User: The target is a carrier domain-containing protein from Actinomycetes.

Target sequence: MERQRKMIDVWSEVFKKPVTAETDFFDDLEGDSMTAAAVAHWAGLEFGVTVPIEEVFERPTPAELTAYVDELLAG

Starting nanobody sequence: QLQLVESGGGLVQAGGSMRLSCAASGSISLDNMGWHRQAPGKQRELVAAILGDGTYYDDSVKGRFTISRDNTKNTVYLQMNSLKVEDTAVYYCARGDSDYPFRYYWGQGTQVTVSS

This is the structural model for those sequences.
Amino acid sequence: MERQRKMIDVWSEVFKKPVTAETDFFDDLEGDSMTAAAVAHWAGLEFGVTVPIEEVFERPTPAELTAYVDELLAG
Amino acid sequence: QLQLVESGGGLVQAGGSMRLSCAASGSISLDNMGWHRQAPGKQRELVAAILGDGTYYDDSVKGRFTISRDNTKNTVYLQMNSLKVEDTAVYYCARGDSDYPFRYYWGQGTQVTVSS
Repeated sequence: MERQRKMIDVWSEVFKKPVTAETDFFDDLEGDSMTAAAVAHWAGLEFGVTVPIEEVFERPTPAELTAYVDELLAG
Repeated sequence: QLQLVESGGGLVQAGGSMRLSCAASGSISLDNMGWHRQAPGKQRELVAAILGDGTYYDDSVKGRFTISRDNTKNTVYLQMNSLKVEDTAVYYCARGDSDYPFRYYWGQGTQVTVSS
């Protein structure tokens, strides 16, 4: 899915690490509130939506966060 | 308990430059650090960050702002050049919280006002 691939790229750029659709923000990447802010910011720019930082914490994989973005765009 | 104190803000004319400083009460050498800003009536937004070995900038400030860190002084800087009226905001230094991932450590903010 094109959106999921782009989301993986966003996360990969923020963390400077390989990321898959199932990579966990906390367990695999040791994410914190600053990296969550960066993910939310860059994902929001990529998809033309507002991504709240809270959603990164509640949906801590690229697949899950992409599903949130899919819901916003499906209207 | 980590404390962050911003300084360096004030009034500046458009096209001018200003450097903000953020002094931390403890070591920041391994921390993710950033600058956010909040303009009147708008949400706080990320401006620039140091994340691991990389630096990241909002598109609106790329090429004009530079974030840097002096680990020996536990201080983060934001050099702001070619300032625009749109850059007017309260600027906050922020540190990621590895013990409380839903919380930032924030300073109290420093006002930057860019006049034409």

Expert: All structures and outcomes here are computed predictions, and none has been tested by experiment.

User: Numbering each chain sequentially, the first trial changes the binder's Y to L at position 56 and G to L at position 96. What happens?

Expert: It ranks worse than the starting design, which remains the baseline. In CDR2, Y56 lies against target E13, V14 and K16 and hydrogen-bonds to the backbone of the first two. G96, in CDR3, grazes target D32, S33 and M34. Leucine may crowd that spot, but the variant has no reliable pose to confirm it.

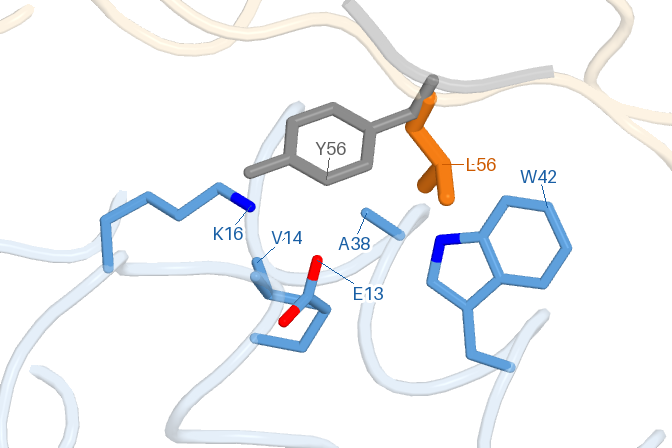
Y to L at position 56, overlaid on the baseline pose, with the old side chain gray, the new one orange and target E13, V14, K16 and W42 blue. Dashes in these pictures mark polar contacts in a single prediction; a bond that most other predictions lack is treated as absent in the text.

User: What about Y to L at position 57 with D to Y at position 58?

Expert: The ranking is about level, so the baseline stays. Position 57 loses its faint contact with target W42, and Y58 rests against target H41 without aspartate's hydrogen bond. Binder F102 also loses target F57, while binder Y104 loses target M34 and A37. The contacts don't explain why this costs so little.

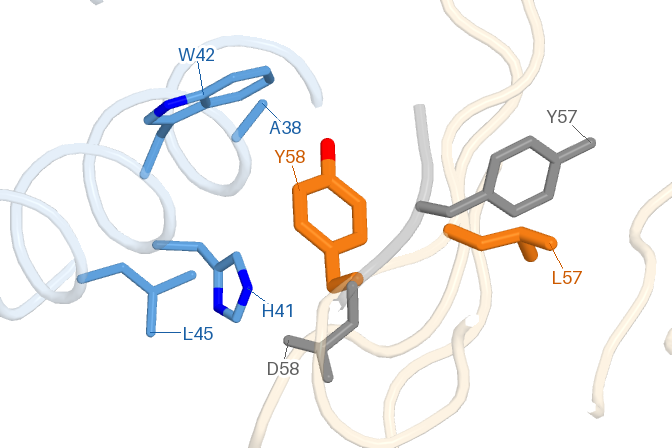
Y to L at position 57 and D to Y at position 58, near target H41 and W42.

User: And R to I at position 95 with Y to F at position 104?

Expert: This pair ranks worse. Binder R95 only brushes target S33 and M34, whereas Y104 hydrogen-bonds to the S33 backbone and sits against S33, M34 and A37. The mutations remove a charge and a hydroxyl from CDR3, and with the variant's placement uncertain, either could be responsible.

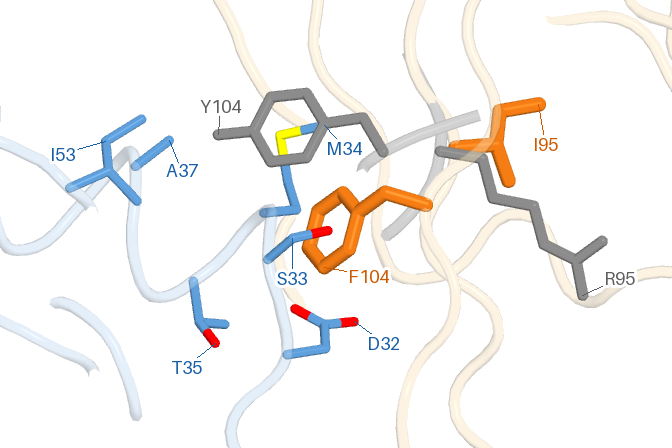
R to I at position 95 and Y to F at position 104, overlaid near target S33, M34 and A37.

User: How do A to I at position 94 and R to K at position 95 fare?

Expert: They rank worse. Both original residues lightly touch target M34, and the variant cannot be placed with confidence. Lysine keeps the charge, so the cause may be isoleucine's branched bulk at the base of CDR3 or the loss of arginine's particular shape.

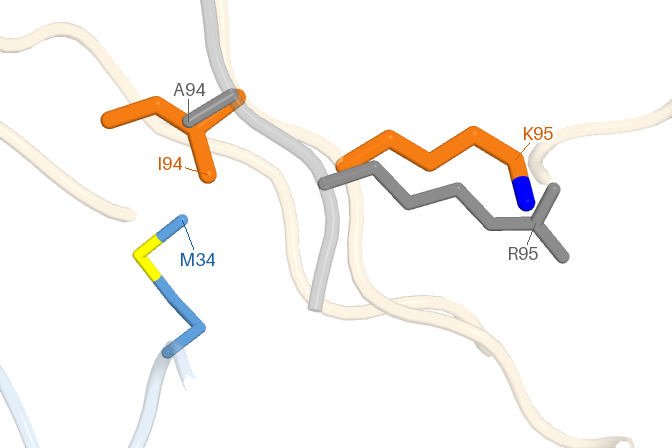
A to I at position 94 and R to K at position 95, superimposed beside target M34.

User: What comes of G to L at position 96 and F to A at position 102?

Expert: The design ranks worse. Binder F102 lies against target F57, a hydrophobic contact that alanine is probably too short to keep. Replacing G96 also adds bulk near target S33 and restricts the loop's backbone. No dependable pose emerges to distinguish these effects.

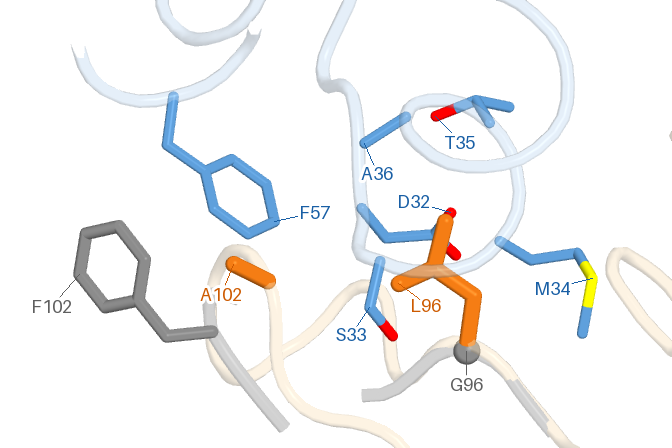
G to L at position 96 and F to A at position 102, overlaid near target D32, S33, M34 and F57.

User: Suppose the mutations are A to V at position 94 and F to W at position 102?

Expert: That ranks worse than the baseline. Both side chains stay hydrophobic but grow, one beside target M34 and the other beside target F57. Either might fit poorly, though the modelled complex is too uncertain to show it.

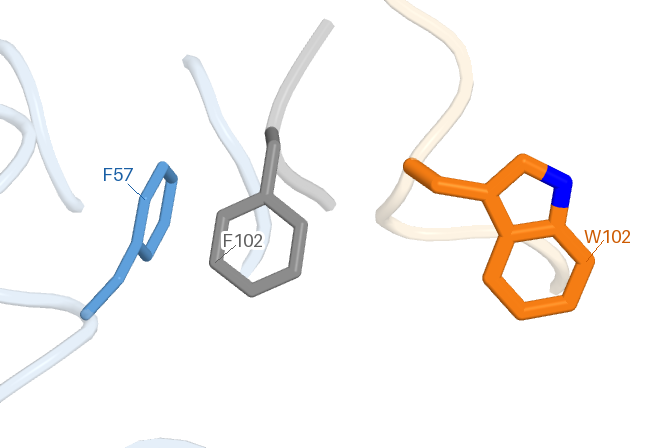
F to W at position 102, set on the baseline pose beside target F57.

User: What about M to K at position 33 and P to N at position 101?

Expert: The variant ranks worse. Binder M33, in CDR1, hardly reaches target M34, while P101 leans on target F26. Lysine might disturb the nanobody's own packing, and asparagine gives up proline's rigid, nonpolar ring. Without a trustworthy pose, both remain inferences.

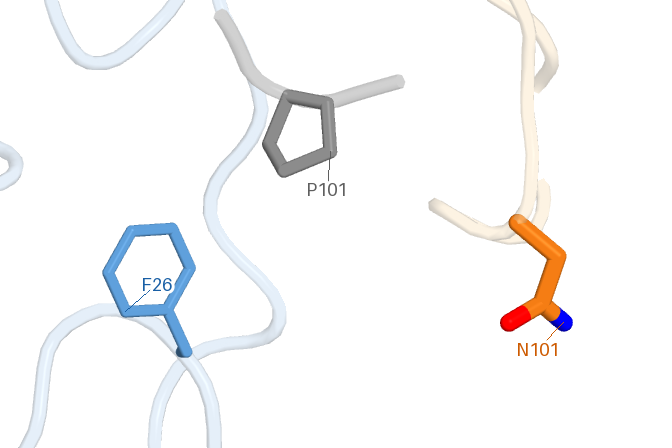
P to N at position 101, superimposed next to target F26.

User: How does Y to F at position 56 do with G to I at position 96?

Expert: It ranks worse. Phenylalanine keeps the ring but lacks the hydroxyl for bonding to the backbone of target E13 and V14. Isoleucine adds a branched side chain where glycine skims target D32, S33 and M34. Crowding is plausible, but the new arrangement is unresolved.

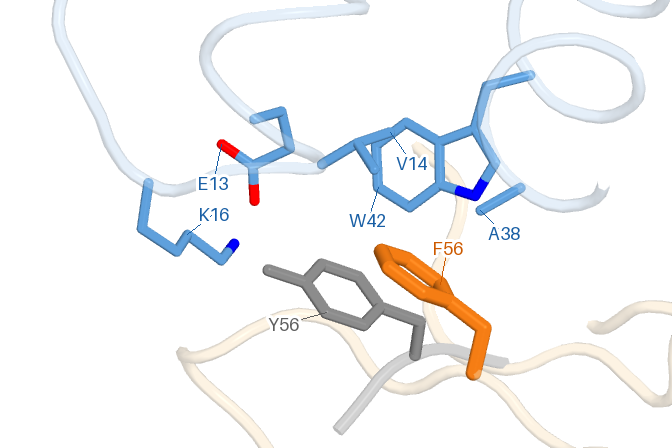
Y to F at position 56, with target E13, V14, K16 and W42.

User: And D to T at position 58 with G to R at position 96?

Expert: This also ranks worse, with no settled pose. Threonine may lose the hydrogen bond from binder D58 to target H41. Leucine, isoleucine and arginine at position 96 all appear in poorer designs, suggesting little room there, although each comes with another mutation.

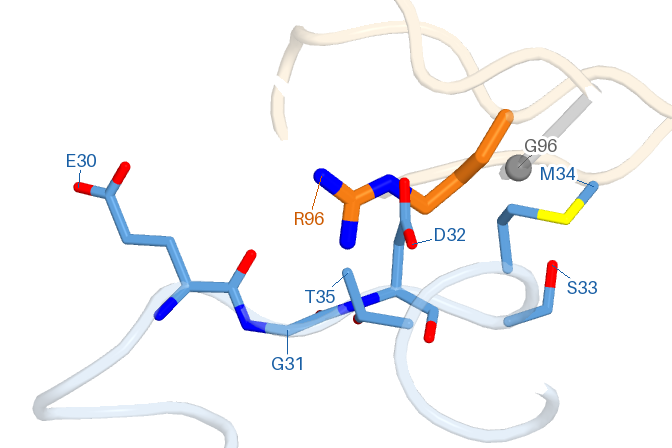
G to R at position 96, overlaid near target G31, D32, S33 and M34.

User: What follows from L to I at position 51 and Y to Q at position 104?

Expert: Together they rank worse. Binder L51 and Y104 both touch target M34. Isoleucine moves the branch closer to the backbone, and glutamine replaces a ring with a flexible polar chain. Either could alter the fit, but the variant's contacts cannot be read reliably.

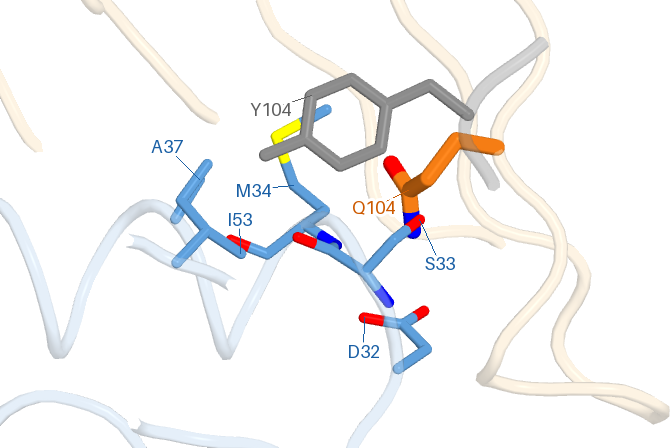
Y to Q at position 104, placed on the baseline pose near target S33, M34 and A37.

User: What about N to W at position 32 and D to I at position 58?

Expert: The result ranks worse. Binder N32 hydrogen-bonds to target D32 and touches M34, while binder D58 bonds to target H41. Larger, greasier replacements probably sacrifice these polar contacts, and the prediction finds no convincing placement.

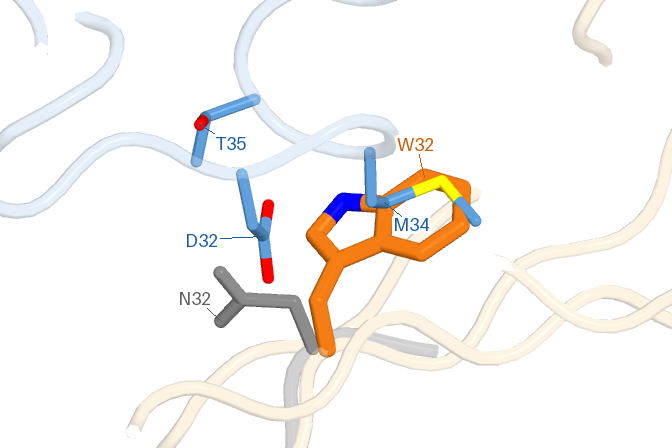
N to W at position 32, superimposed near target D32, M34 and T35.

User: And N to L at position 32 with R to E at position 95?

Expert: These rank worse too. Leucine is close to asparagine in size, but its side chain cannot hydrogen-bond to target D32. Glutamate reverses a charge near target S33 and might be repelled by the neighbouring D32. The pose is uncertain, and neither effect is isolated.

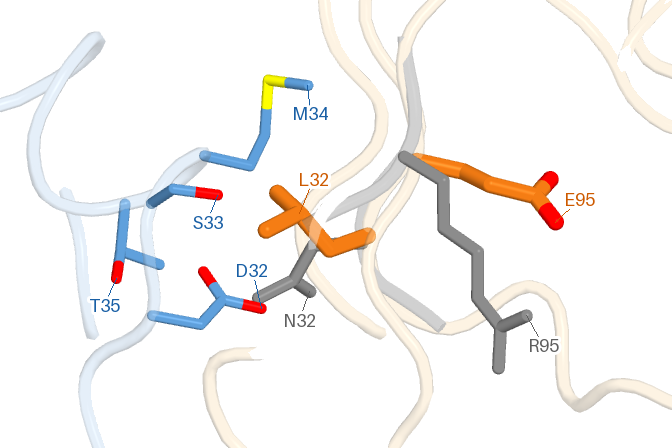
N to L at position 32 and R to E at position 95, overlaid near target D32, S33 and M34.

User: How about Y to L at position 56 and Y to T at position 104?

Expert: This ranks far better, and both mutations enter the baseline. L56 gives up tyrosine's hydrogen bonds and target K16 contact, but stays against target E13 and V14 and gains W42. T104 hydrogen-bonds to target S33 without the old ring's packing. Elsewhere, binder L51 gains target T35, binder A94 settles against target M34, and binder P101 shifts from target F26 to D32.

A smaller residue at 104 may let the surfaces close together. L56 also appears in a poorer design alongside L96, so its context matters, and the credit here belongs to the pair.

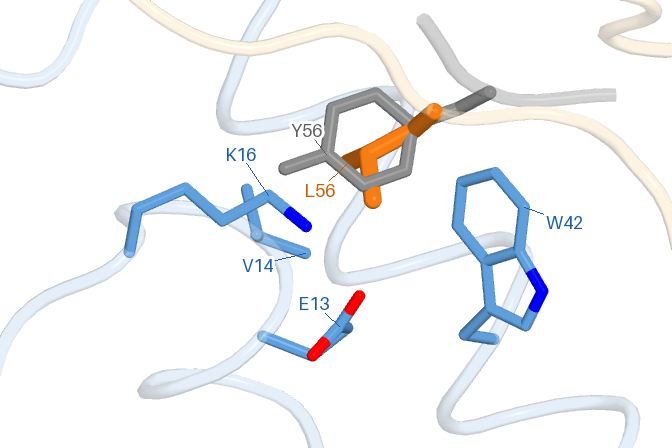
Y to L at position 56, with target E13, V14, K16 and W42.

User: From there, what do Y to W at position 57 and P to N at position 101 do?

Expert: They rank far worse. Position 57 still only grazes target W42. P101 rests on target D32 and shares a backbone-to-backbone hydrogen bond with S33, whereas N101 merely brushes target F57. Binder A94, F102 and R103 lose their contacts with target M34, F26 and S33 respectively, although binder A49 gains M34 and binder D97 bonds to S33. Proline may be holding CDR3 in shape.

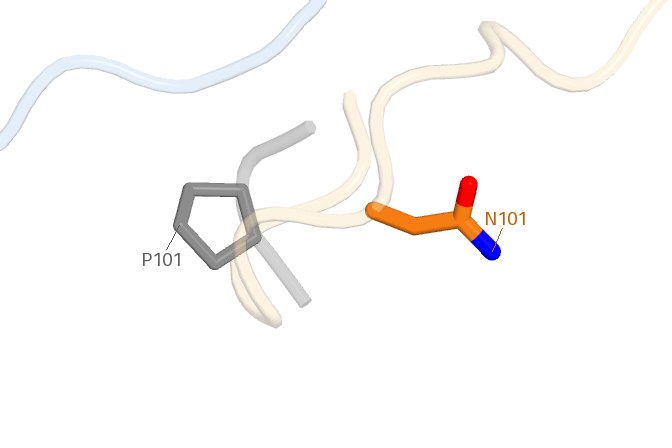
P to N at position 101, with the old binder laid onto the new pose and no target residue near enough to draw.

User: What about Y to S at position 57 and P to F at position 101?

Expert: That combination ranks worse. S57 remains marginal to target W42, while F101 keeps the target D32 contact and S33 backbone bond and adds F26. These contacts don't explain the drop, which might reflect lost proline rigidity or lost support from tyrosine within the binder.

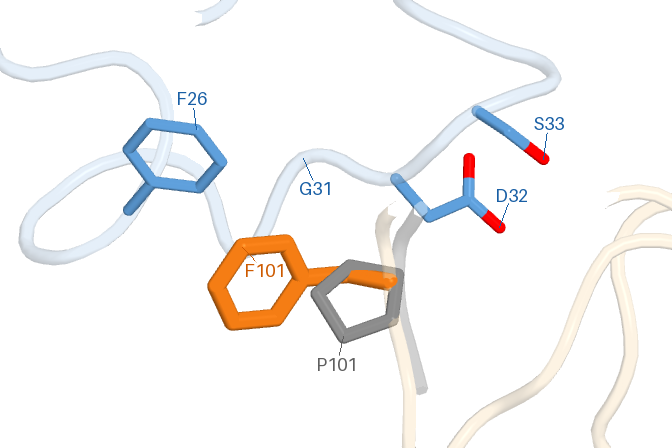
P to F at position 101, with target F26, G31, D32 and S33.

User: And L to R at position 56 with F to L at position 102?

Expert: The pair ranks better and becomes the baseline. R56 trades leucine's packing against target E13 and V14 for hydrogen bonds to their backbone. It keeps target W42 and lies along K16, despite their like charges. L102 preserves the contacts with target F26 and F57. Arginine suits exposed carbonyls at a helix end, which may explain the gain, though neither mutation is tested alone.

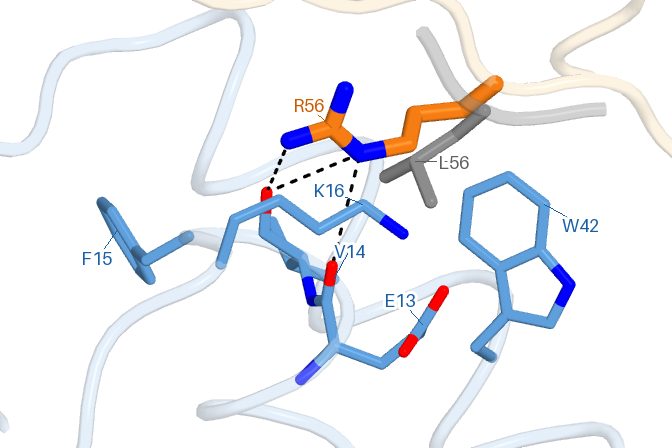
L to R at position 56, with target E13, V14, K16 and W42.

User: What happens with N to H at position 32 and A to F at position 94?

Expert: The design ranks far worse. Binder N32 and A94 both sit against target M34, and N32 also hydrogen-bonds to target D32. The new rings may overfill the space around that methionine, but no credible pose is available to check.

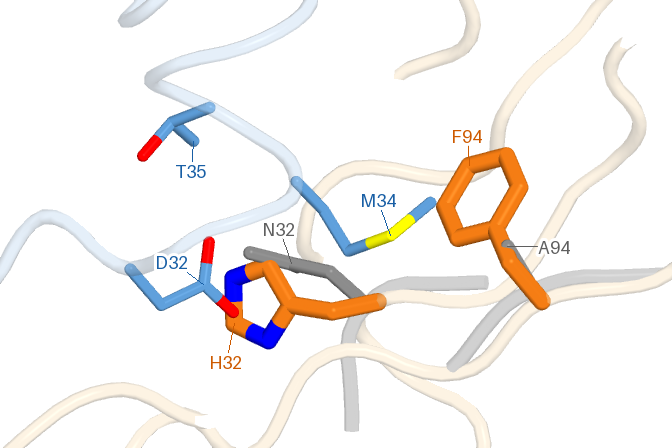
N to H at position 32 and A to F at position 94, overlaid near target D32, M34 and T35.

User: How do R to F at position 56 and L to R at position 102 compare?

Expert: They rank worse than the baseline. F56 touches target E13, V14, K16 and W42 but loses the hydrogen bonds. R102 keeps target F57 and forms a salt bridge with target E58, yet leaves F26, which binder P101 picks up. The new charge pair apparently cannot offset what is lost.

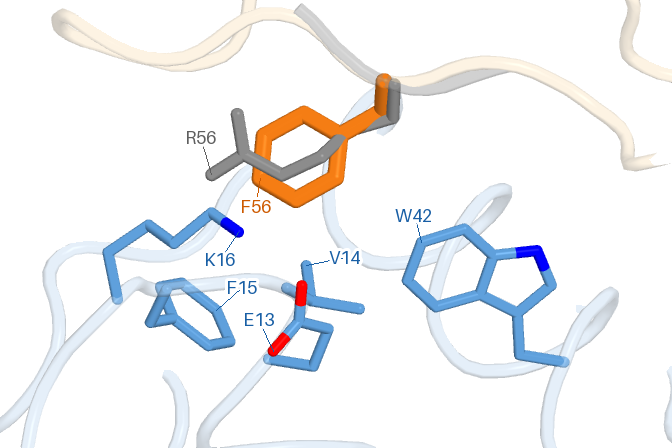
R to F at position 56, with target E13, V14, K16 and W42.

User: And R to L at position 56 with L to G at position 102?

Expert: This ranks far worse. L56 lies against target E13, V14 and W42 without arginine's hydrogen bonds, and G102 loses target F26 and scarcely reaches S33 and F57. The previous baseline differs from this variant only in having F102 and trails by less, which suggests that the hydrophobic side chain matters.

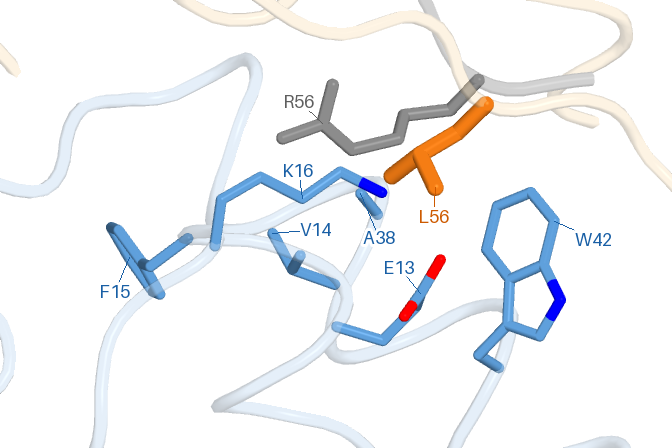
R to L at position 56, with target E13, V14, K16 and W42.

User: Which design is best overall, and what does this target want?

Expert: The best design ranks far better than the start and has a confidently predicted interface. It carries Y to R at position 56, F to L at position 102 and Y to T at position 104.

Final sequence: QLQLVESGGGLVQAGGSMRLSCAASGSISLDNMGWHRQAPGKQRELVAAILGDGTRYDDSVKGRFTISRDNTKNTVYLQMNSLKVEDTAVYYCARGDSDYPLRTYWGQGTQVTVSS

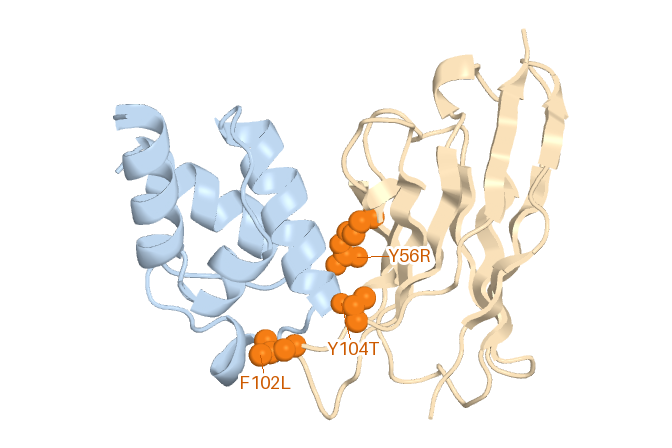
The final complex, with the target pale blue, the binder pale orange and the side chains that differ from the start as orange spheres.

The predictions favor a close fit around target D32, S33 and M34. Binder N32 supplies a compact hydrogen-bonding partner for D32, while T104 and the backbones of P101 and R103 bond to S33. Nonpolar L51 and small A94 flank M34, and a hydrophobic residue such as L102 covers target F26 and F57.

Elsewhere they favor arginine at binder position 56, reaching the backbone of target E13 and V14 while touching W42, with leucine a workable alternative. Binder framework L46 covers target A38, H41 and W42. Binder D58 bonds to H41, though tyrosine appears tolerated there in the starting design.

They disfavor bulk at binder positions 94 and 96, replacing N32, R95 or P101, and tiny or charged residues at 102. Because every trial pairs mutations, these preferences for individual positions remain inferences.